Nanobody variants against a DUF3168 domain-containing protein

This site on a DUF3168 domain-containing protein from a Verrucomicrobiota bacterium poses a mixed chemical problem. A cluster of carboxylates lies beside an exposed strand and a patch of aromatic and small side chains, so a binder must accommodate charge, backbone hydrogen bonding and nonpolar packing together. Every structure and binding effect described here is a computational prediction, not a measurement.

Target sequence: MPETTTSGEQILEAVVAGPDGANRLFTVTGAANVQILASGDPDPVNPTWTFLVGPTLTRGQFYRAIAAASVASQGVSKRGVPSDYTVQINSVEADWDDESERVEVRVELFLSSSRATVNVNQLRYWVTILAQI

Starting nanobody sequence: QVQLQESGGGLVQPGGSLRLSCAASGFTFSDKSMSWVRQAPGEGREWVSYIKRSGDKTYYADSVKGRFTIARDNVKNTLYLLMDSLKSDDTAVYYCARTKPPEMYNEQHLKYDVWGQGTQVTVSS

Folding the sequences together gives this model.
């Protein structure tokens, strides 16, 4: 059985000037290997997945994060005649997580179908993190 | 010994309210994320709500959003579930559970390492 993991994380780091001195800007990319399986038939569903990205930061270092994500791998299992399905990303939120001291990304999707089961196996993400040093 | 003890369940009419409490002992409560999970008769366990260790972040199942509120008091080592606008579908045993989320998770598939004994909530007219 495939496990849900992040993989292929890359971090680009730069020093930038800020109002209180030098800040760090991180750009973090990678893949989230998820297990989302739903029909959304007859009613749509909004599954969410949450994962950690980037370096460890203290509360005092963290200023802001923003994120985007896209569906990178999906499939359909039919239960009848071919029909429509919809997969979309409703929101991508990024914020510092006090337990792990890393940025946590939360992705909410929208899934619906007619006579099918939809899976989403991979999301790709981009996260920008602004922190003080 | 690590323990979670729920209280506050009971019989209530539809549209009513209840406040569940969960007293924690034997571990550092403020270091742990906590959840409420319920089990209706003849059904599997259903995640209800989740709160991060500081209480700054809370999450809810779609079925209870806008009606239930999770809260914690890290001084009293107590987790709460405030349930408003109760429906018959909310009838279940409600469990307090401790977890540390993995690096990646869906809230409905969190793993729990400590469970309470549960408290019965019955919503009937």
């Amino acid at each position: 059985m495939p496990e849900t993991t992040t993989s292929g994380e890359q971090i680009l780091e730069a020093v930038v000037a800020g109002p209180d001195g030098a800040n760090r800007l991180f750009t973090v990319t990678g893949a989230a290997n998820v297990q989302i399986l739903a029909s959304g038939d007859p009613d749509p569903v909004n599954p969410t997945w949450t994962f950690l990205v980037g370096p460890t930061l203290t509360r005092g270092q963290f200023y802001r994060a923003i994120a985007a994500a896209s569906v990178a791998s999906q499939g359909v299992s039919k239960r009848g005649v071919p029909s429509d399905y919809t997969v979309q990303i409703n929101s991508v939120e990024a914020d510092w997580d006090d337990e792990s001291e890393r940025v946590e990304v939360r992705v909410e999707l929208f899934l619906s179908s007619s006579r099918a089961t939809v899976n989403v196996n991979q999301l790709r993400y981009w996260v920008t993190i602004l922190a003080q040093i | 010994q690590v323990q979670l003890q729920e209280s506050g369940g009971g019989l209530v009419q539809p549209g009513g309210s209840l406040r569940l409490s969960c007293a924690a002992s034997g571990f550092t409560f403020s270091d742990k994320s906590m959840s409420w999970v319920r089990q209706a008769p003849g059904e599997g366990r259903e995640w209800v709500s989740y709160i991060k260790r500081s209480g700054d972040k809370t999450y809810y199942a779609d079925s209870v959003k806008g009606r239930f509120t999770i809260a914690r008091d890290n001084v009293k080592n107590t987790l709460y579930l405030l349930m408003d606008s109760l429906k018959s579908d909310d009838t279940a045993v409600y469990y307090c559970a401790r977890t540390k989320p993995p690096e990646m998770y869906n809230e409905q598939h969190l793993k729990y390492d400590v469970w309470g004994q549960g408290t019965q909530v019955t919503v009937s007219s």

The nanobody's CDR1 and CDR2 loops face the acidic stretch from target Asp95 to Glu99, while CDR3 runs along the strand from target Thr48 to Leu52. Substitutions are always in the binder. Each design is made from and compared with the parent, the best design so far, which is initially the starting nanobody.

1. The first design has glycine in place of both Ser33 and Tyr105, and threonine in place of Asn106. In the parent, Ser33 hydrogen-bonds to target Glu99 and Asn106 to the backbone of target Thr48. Tyr105 rests on target Thr50, pairs with its backbone and hydrogen-bonds to target Glu104. Computed binding goes down sharply, and no reliable complex emerges. Lost side-chain bonds and added flexibility may both contribute, but the substitutions cannot be judged separately.

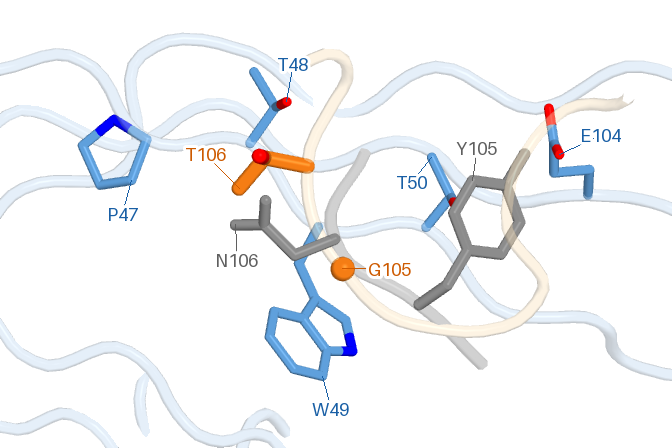
Glycine in place of Tyr105 and threonine in place of Asn106 near target Thr48, Thr50 and Glu104, with old side chains gray, new ones orange and target residues blue. Here and below, any dashes link polar atoms that lie close in one sampled model; a bond that most other predictions lack is treated as absent in the text.

2. Arginine takes the place of Lys52, which forms salt bridges with target Asp97 and Glu104, and leucine that of Glu103, which lies against target Leu52 and bonds to its backbone. Predicted binding is far weaker. The new contacts are uncertain, leaving open whether the bulkier cation or the lost carboxylate matters more.

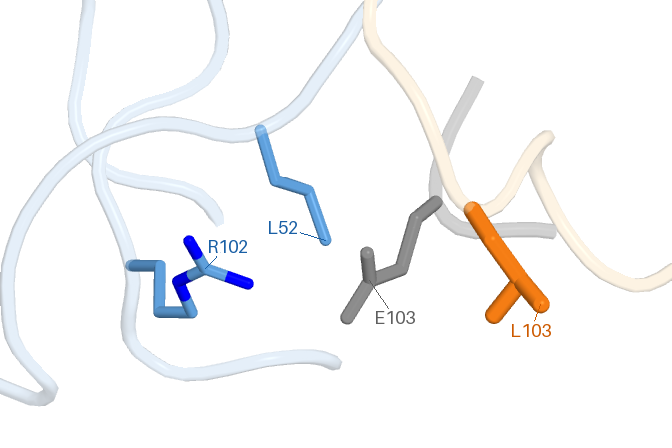
Leucine in place of Glu103, overlaid on the parent's pose, with target Leu52 and Arg102.

3. Alanine in place of Tyr105 removes the ring that rests on target Thr50 and the hydroxyl that reaches target Glu104. Predicted affinity falls steeply, and the binder has no well-defined placement. This parent appears to depend on the tyrosine's packing, its hydrogen bond or both.

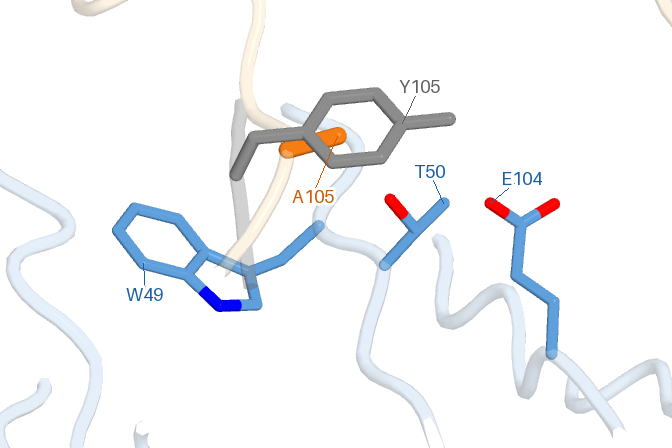
Alanine in place of Tyr105, with target Trp49, Thr50 and Glu104.

4. This design has tyrosine in place of Asp56 and asparagine in place of Tyr105. Asp56 forms a salt bridge with target Arg59 but sits near the like charge of target Asp98, while Tyr105 contacts target Thr50 and Glu104. The pair is predicted to weaken binding greatly. No dependable structure results, though asparagine is plausibly too short to reproduce the tyrosine's contacts.

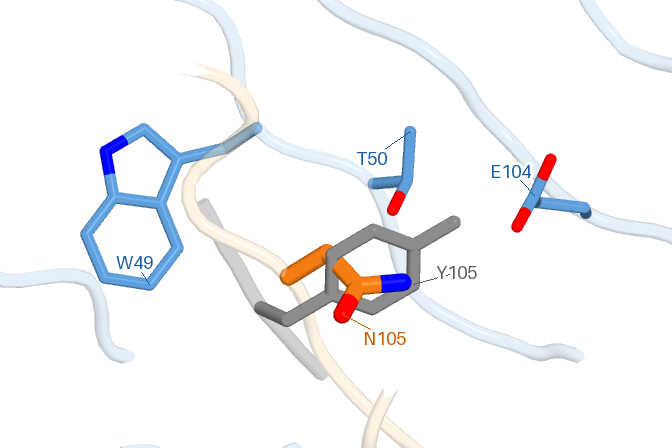
Asparagine in place of Tyr105, with target Trp49, Thr50 and Glu104.

5. Asparagine stands in place of Met104, and leucine in place of Tyr105, the partner of target Thr50 and Glu104. Met104 nestles among target Thr4, Thr5, Ala32, Asn33, Val34, Trp49 and Phe51. Computed binding goes far down, leaving the interface unresolved. An amide probably suits this partly aromatic patch poorly, and leucine cannot supply the tyrosine's side-chain hydrogen bond.

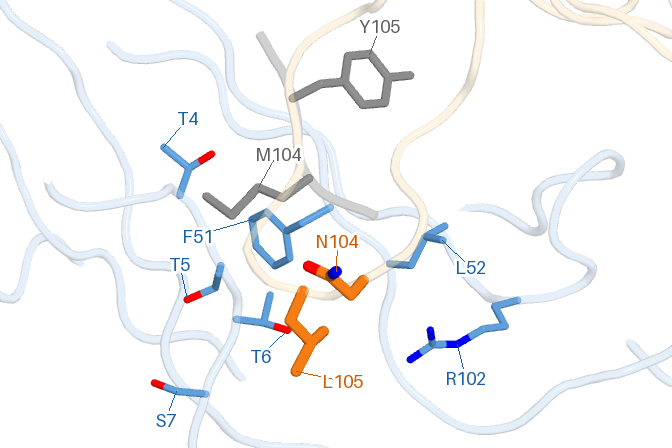
Asparagine in place of Met104 and leucine in place of Tyr105, overlaid on the parent's pose, with target Thr4, Thr5, Phe51 and Leu52.

6. Tyrosine is put in place of Arg53, a CDR2 residue that lies against target Asp98 and Glu99, forming a salt bridge with the aspartate and a hydrogen bond to its backbone. Predicted binding is much weaker. Although the variant cannot be placed reliably, the loss of positive charge beside an acidic loop is a likely cause.

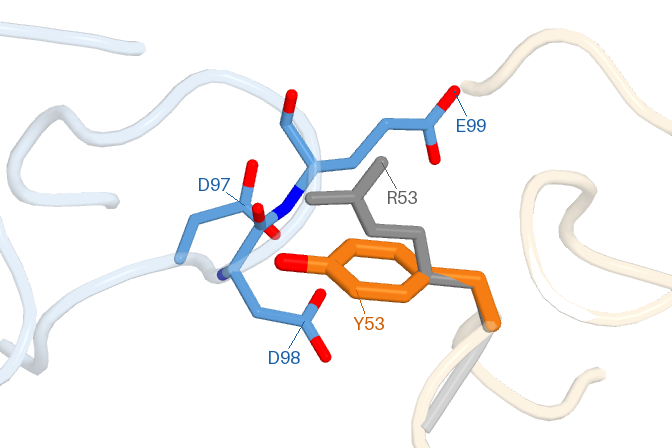
Tyrosine in place of Arg53, overlaid on the parent's pose, with target Asp97, Asp98 and Glu99.

7. Arginine in place of Ser33 accompanies isoleucine in place of Tyr105, changing the side chains that hydrogen-bond to target Glu99 and Glu104, respectively. Predicted affinity falls a long way, and no new contacts can be assigned. Arginine may be too large despite its complementary charge, or losing the tyrosine may suffice, as in design 3.

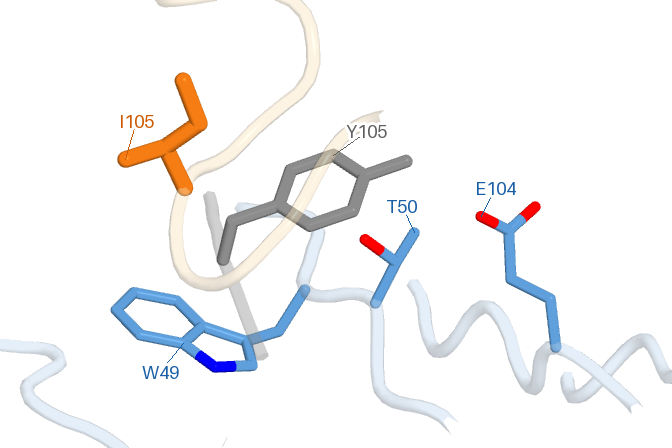
Isoleucine in place of Tyr105, with target Trp49, Thr50 and Glu104.

8. Aspartate in place of Arg53 reverses the charge that lies against target Asp98 and Glu99. The substitution is predicted to weaken binding severely, with no clear bound arrangement. Together with design 6, this suggests that the acidic loop favors a long, positive side chain here.

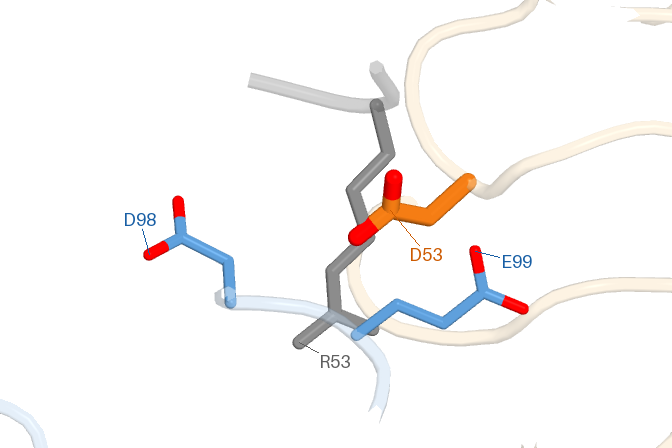
Aspartate in place of Arg53, with target Asp98 and Glu99.

9. CDR3 receives histidine in place of Pro101 and isoleucine in place of Met104. The proline only grazes target Glu99, while the methionine occupies the patch around target Trp49 and Phe51. Computed binding goes up sharply, and this design becomes the parent. His101 hydrogen-bonds to target Asp97 and leans on target Glu99. Ile104 retains target Thr4, Thr5, Ala32, Trp49 and Phe51 as neighbors but no longer reaches Asn33 or Val34. Histidine may add a polar anchor and isoleucine may pack with less loss of flexibility, but neither is tested alone.

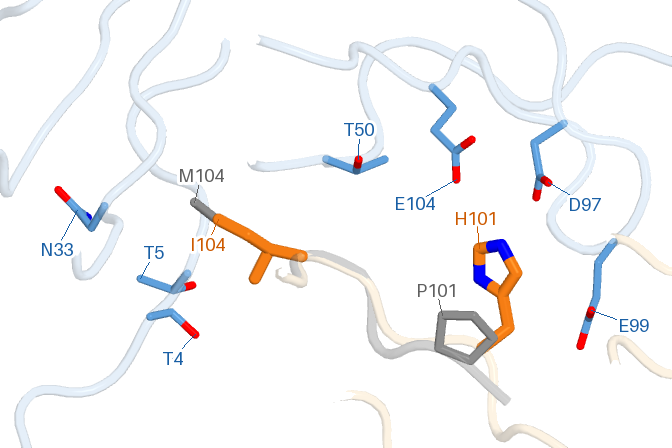
Histidine in place of Pro101 and isoleucine in place of Met104, with target Thr4, Thr5, Asn33, Asp97 and Glu99.

10. The next design carries arginine in place of Lys52 and glutamine in place of Glu107. Both original residues form salt bridges, Lys52 with target Asp97 and Glu104, and Glu107 with target Arg106. Predicted binding is far weaker, and the geometry is uncertain. Glutamine gives up an ion pair, and arginine may fit poorly between the carboxylates, although neither this design nor design 2 isolates its effect.

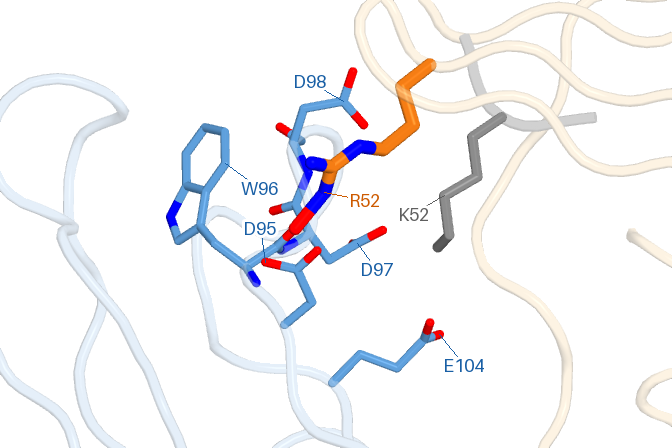
Arginine in place of Lys52, with target Asp95, Asp97, Asp98 and Glu104.

11. Arginine is introduced in place of Asp56, phenylalanine in place of His101 and leucine in place of Asn106. In this parent, Asp56 lies near target Asp98, His101 contacts target Asp97 and Glu99, and Asn106 rests against target Trp49. Predicted affinity falls greatly, with no trustworthy model of the complex. Phenylalanine cannot keep the histidine's hydrogen bond, which is one possible cause among the three changes.

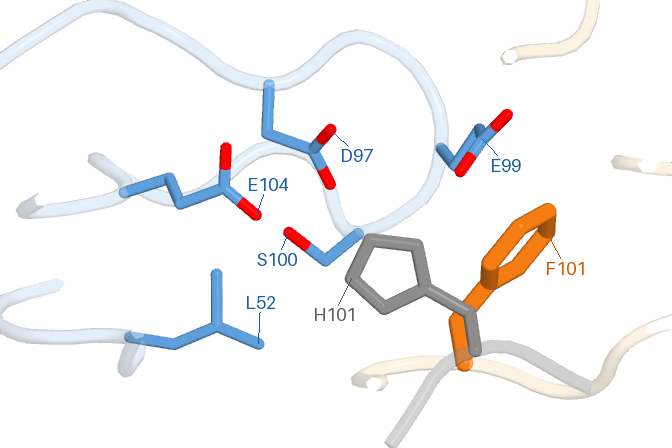
Phenylalanine in place of His101, with target Leu52, Asp97, Glu99 and Ser100.

12. Leucine in place of Ile104 alters the branching against target Trp49 and Phe51, and phenylalanine in place of Tyr105 removes the hydroxyl bonded to target Glu104. Computed binding goes down steeply, and the new contacts cannot be established. Leucine may match the patch less well, or a ring without its hydroxyl may shield the target carboxylate from water while offering it no hydrogen bond.

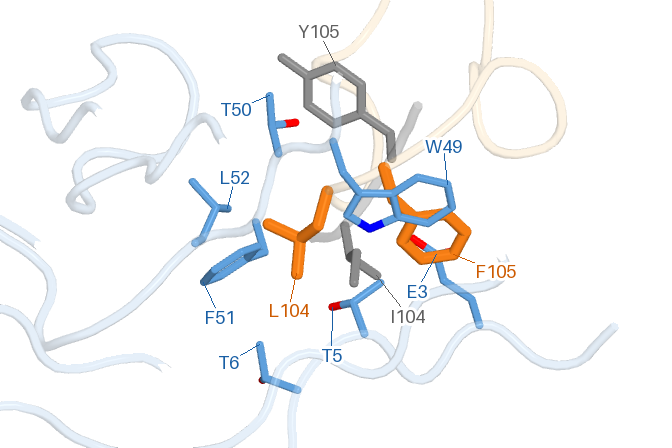
Leucine in place of Ile104 and phenylalanine in place of Tyr105, with target Thr5, Trp49, Thr50 and Phe51.

13. Aspartate is set in place of Tyr59, whose side chain lies against target Arg106. The change is predicted to weaken binding greatly, and the binder's position is undetermined. A carboxylate could in principle pair with arginine, but the tyrosine's reach and broad surface seem to matter more.

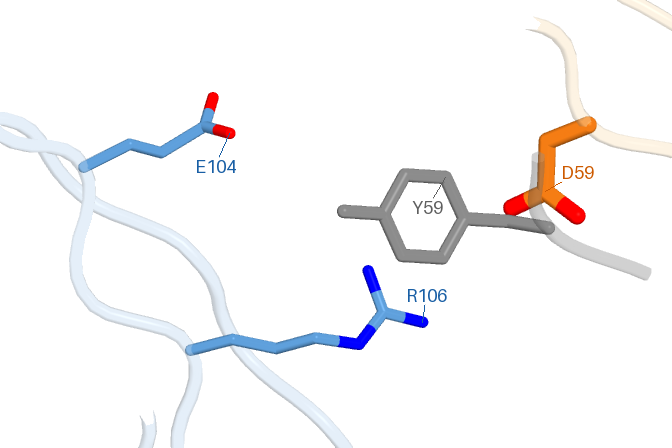
Aspartate in place of Tyr59, with target Glu104 and Arg106.

14. Alanine in place of Tyr105 again removes the side chain contacting target Thr50 and Glu104, now in a parent carrying His101 and Ile104. Predicted affinity rises, and this design becomes the parent. Ala105 keeps the backbone bond to target Thr50, while new hydrogen bonds join binder His101 to target Glu104 and binder Gln108 to the backbone of target Asn46. The contrast with design 3 shows a dependence on binder position 101, 104 or both. These may support the loop well enough for a smaller residue to let it settle along the strand.

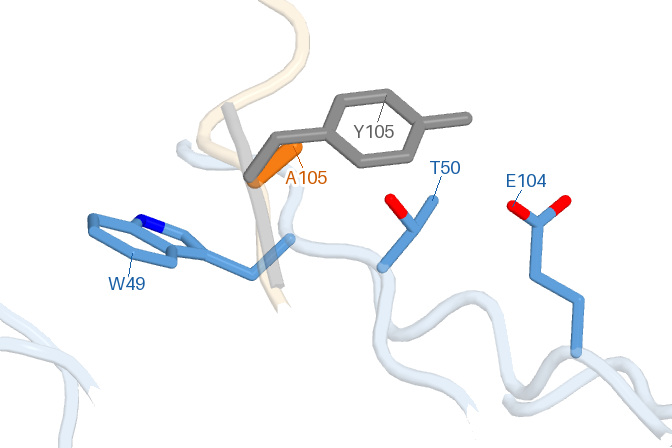
Alanine in place of Tyr105, beside target Trp49, Thr50 and Glu104.

15. This design has lysine in place of Thr58, glutamate in place of Lys100 and threonine in place of Pro102. Neither Thr58 nor Lys100 makes lasting contact with the target, and Pro102 only brushes target Leu52. Predicted binding is stronger, and all three substitutions are kept. The new residues touch the target no more than the old ones. Binder His101 gains packing against target Ser100 but loses its bond to target Glu104, and a salt bridge between binder Asp56 and target Arg59 disappears. These contacts do not explain the gain.

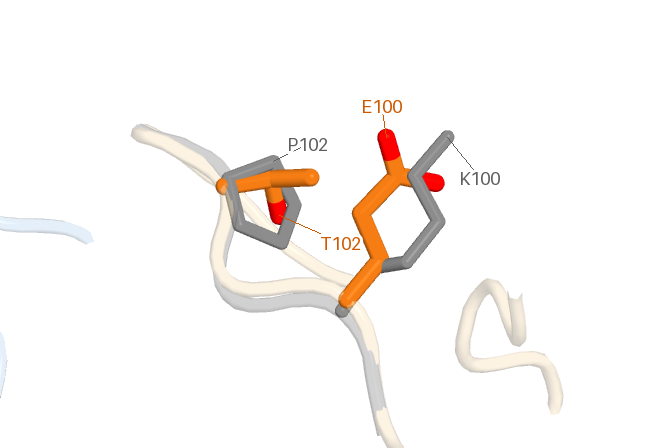
Threonine in place of Pro102 and glutamate in place of Lys100, with no target residue near enough to draw.

Design 15 is the best overall, with far stronger predicted binding than the starting nanobody. It carries His101 and Ile104 from design 9, Ala105 from design 14, and its own Lys58, Glu100 and Thr102.

Final sequence: QVQLQESGGGLVQPGGSLRLSCAASGFTFSDKSMSWVRQAPGEGREWVSYIKRSGDKKYYADSVKGRFTIARDNVKNTLYLLMDSLKSDDTAVYYCARTEHTEIANEQHLKYDVWGQGTQVTVSS

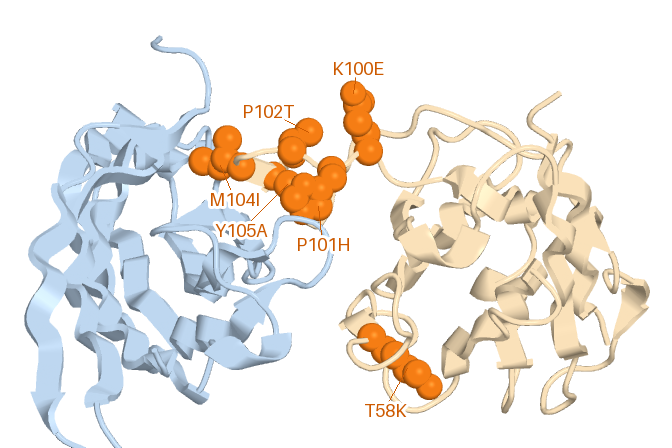
The whole final complex, with the target pale blue, the binder pale orange and side chains that differ from the start as orange spheres.

Against the acidic cluster, the predictions favor positive charges and hydrogen-bond donors. Binder Lys52 pairs with target Asp97 and Glu104, Arg53 with target Asp98, and Lys57 with target Asp95. Binder Ser33, Ser54 and His101 add hydrogen bonds to target Glu99, Asp98 and Asp97, respectively. Target Arg106 is met by the binder's aromatic Tyr59 and acidic Glu107.

Along the strand, the favored design pairs the backbone of binder residues 103, 105 and 107 with target Leu52, Thr50 and Thr48, and seats nonpolar Ile104 against target Trp49 and Phe51. Alanine is preferred at binder position 105 alongside His101 and Ile104, whereas tyrosine is preferred in the starting loop.

The predictions argue most directly against removing the positive charge at binder position 53 or putting aspartate at 59. Arginine at 52, phenylalanine at 101 or 105, asparagine or leucine at 104 and glutamine at 107 also warrant caution, although each is tested only alongside other substitutions.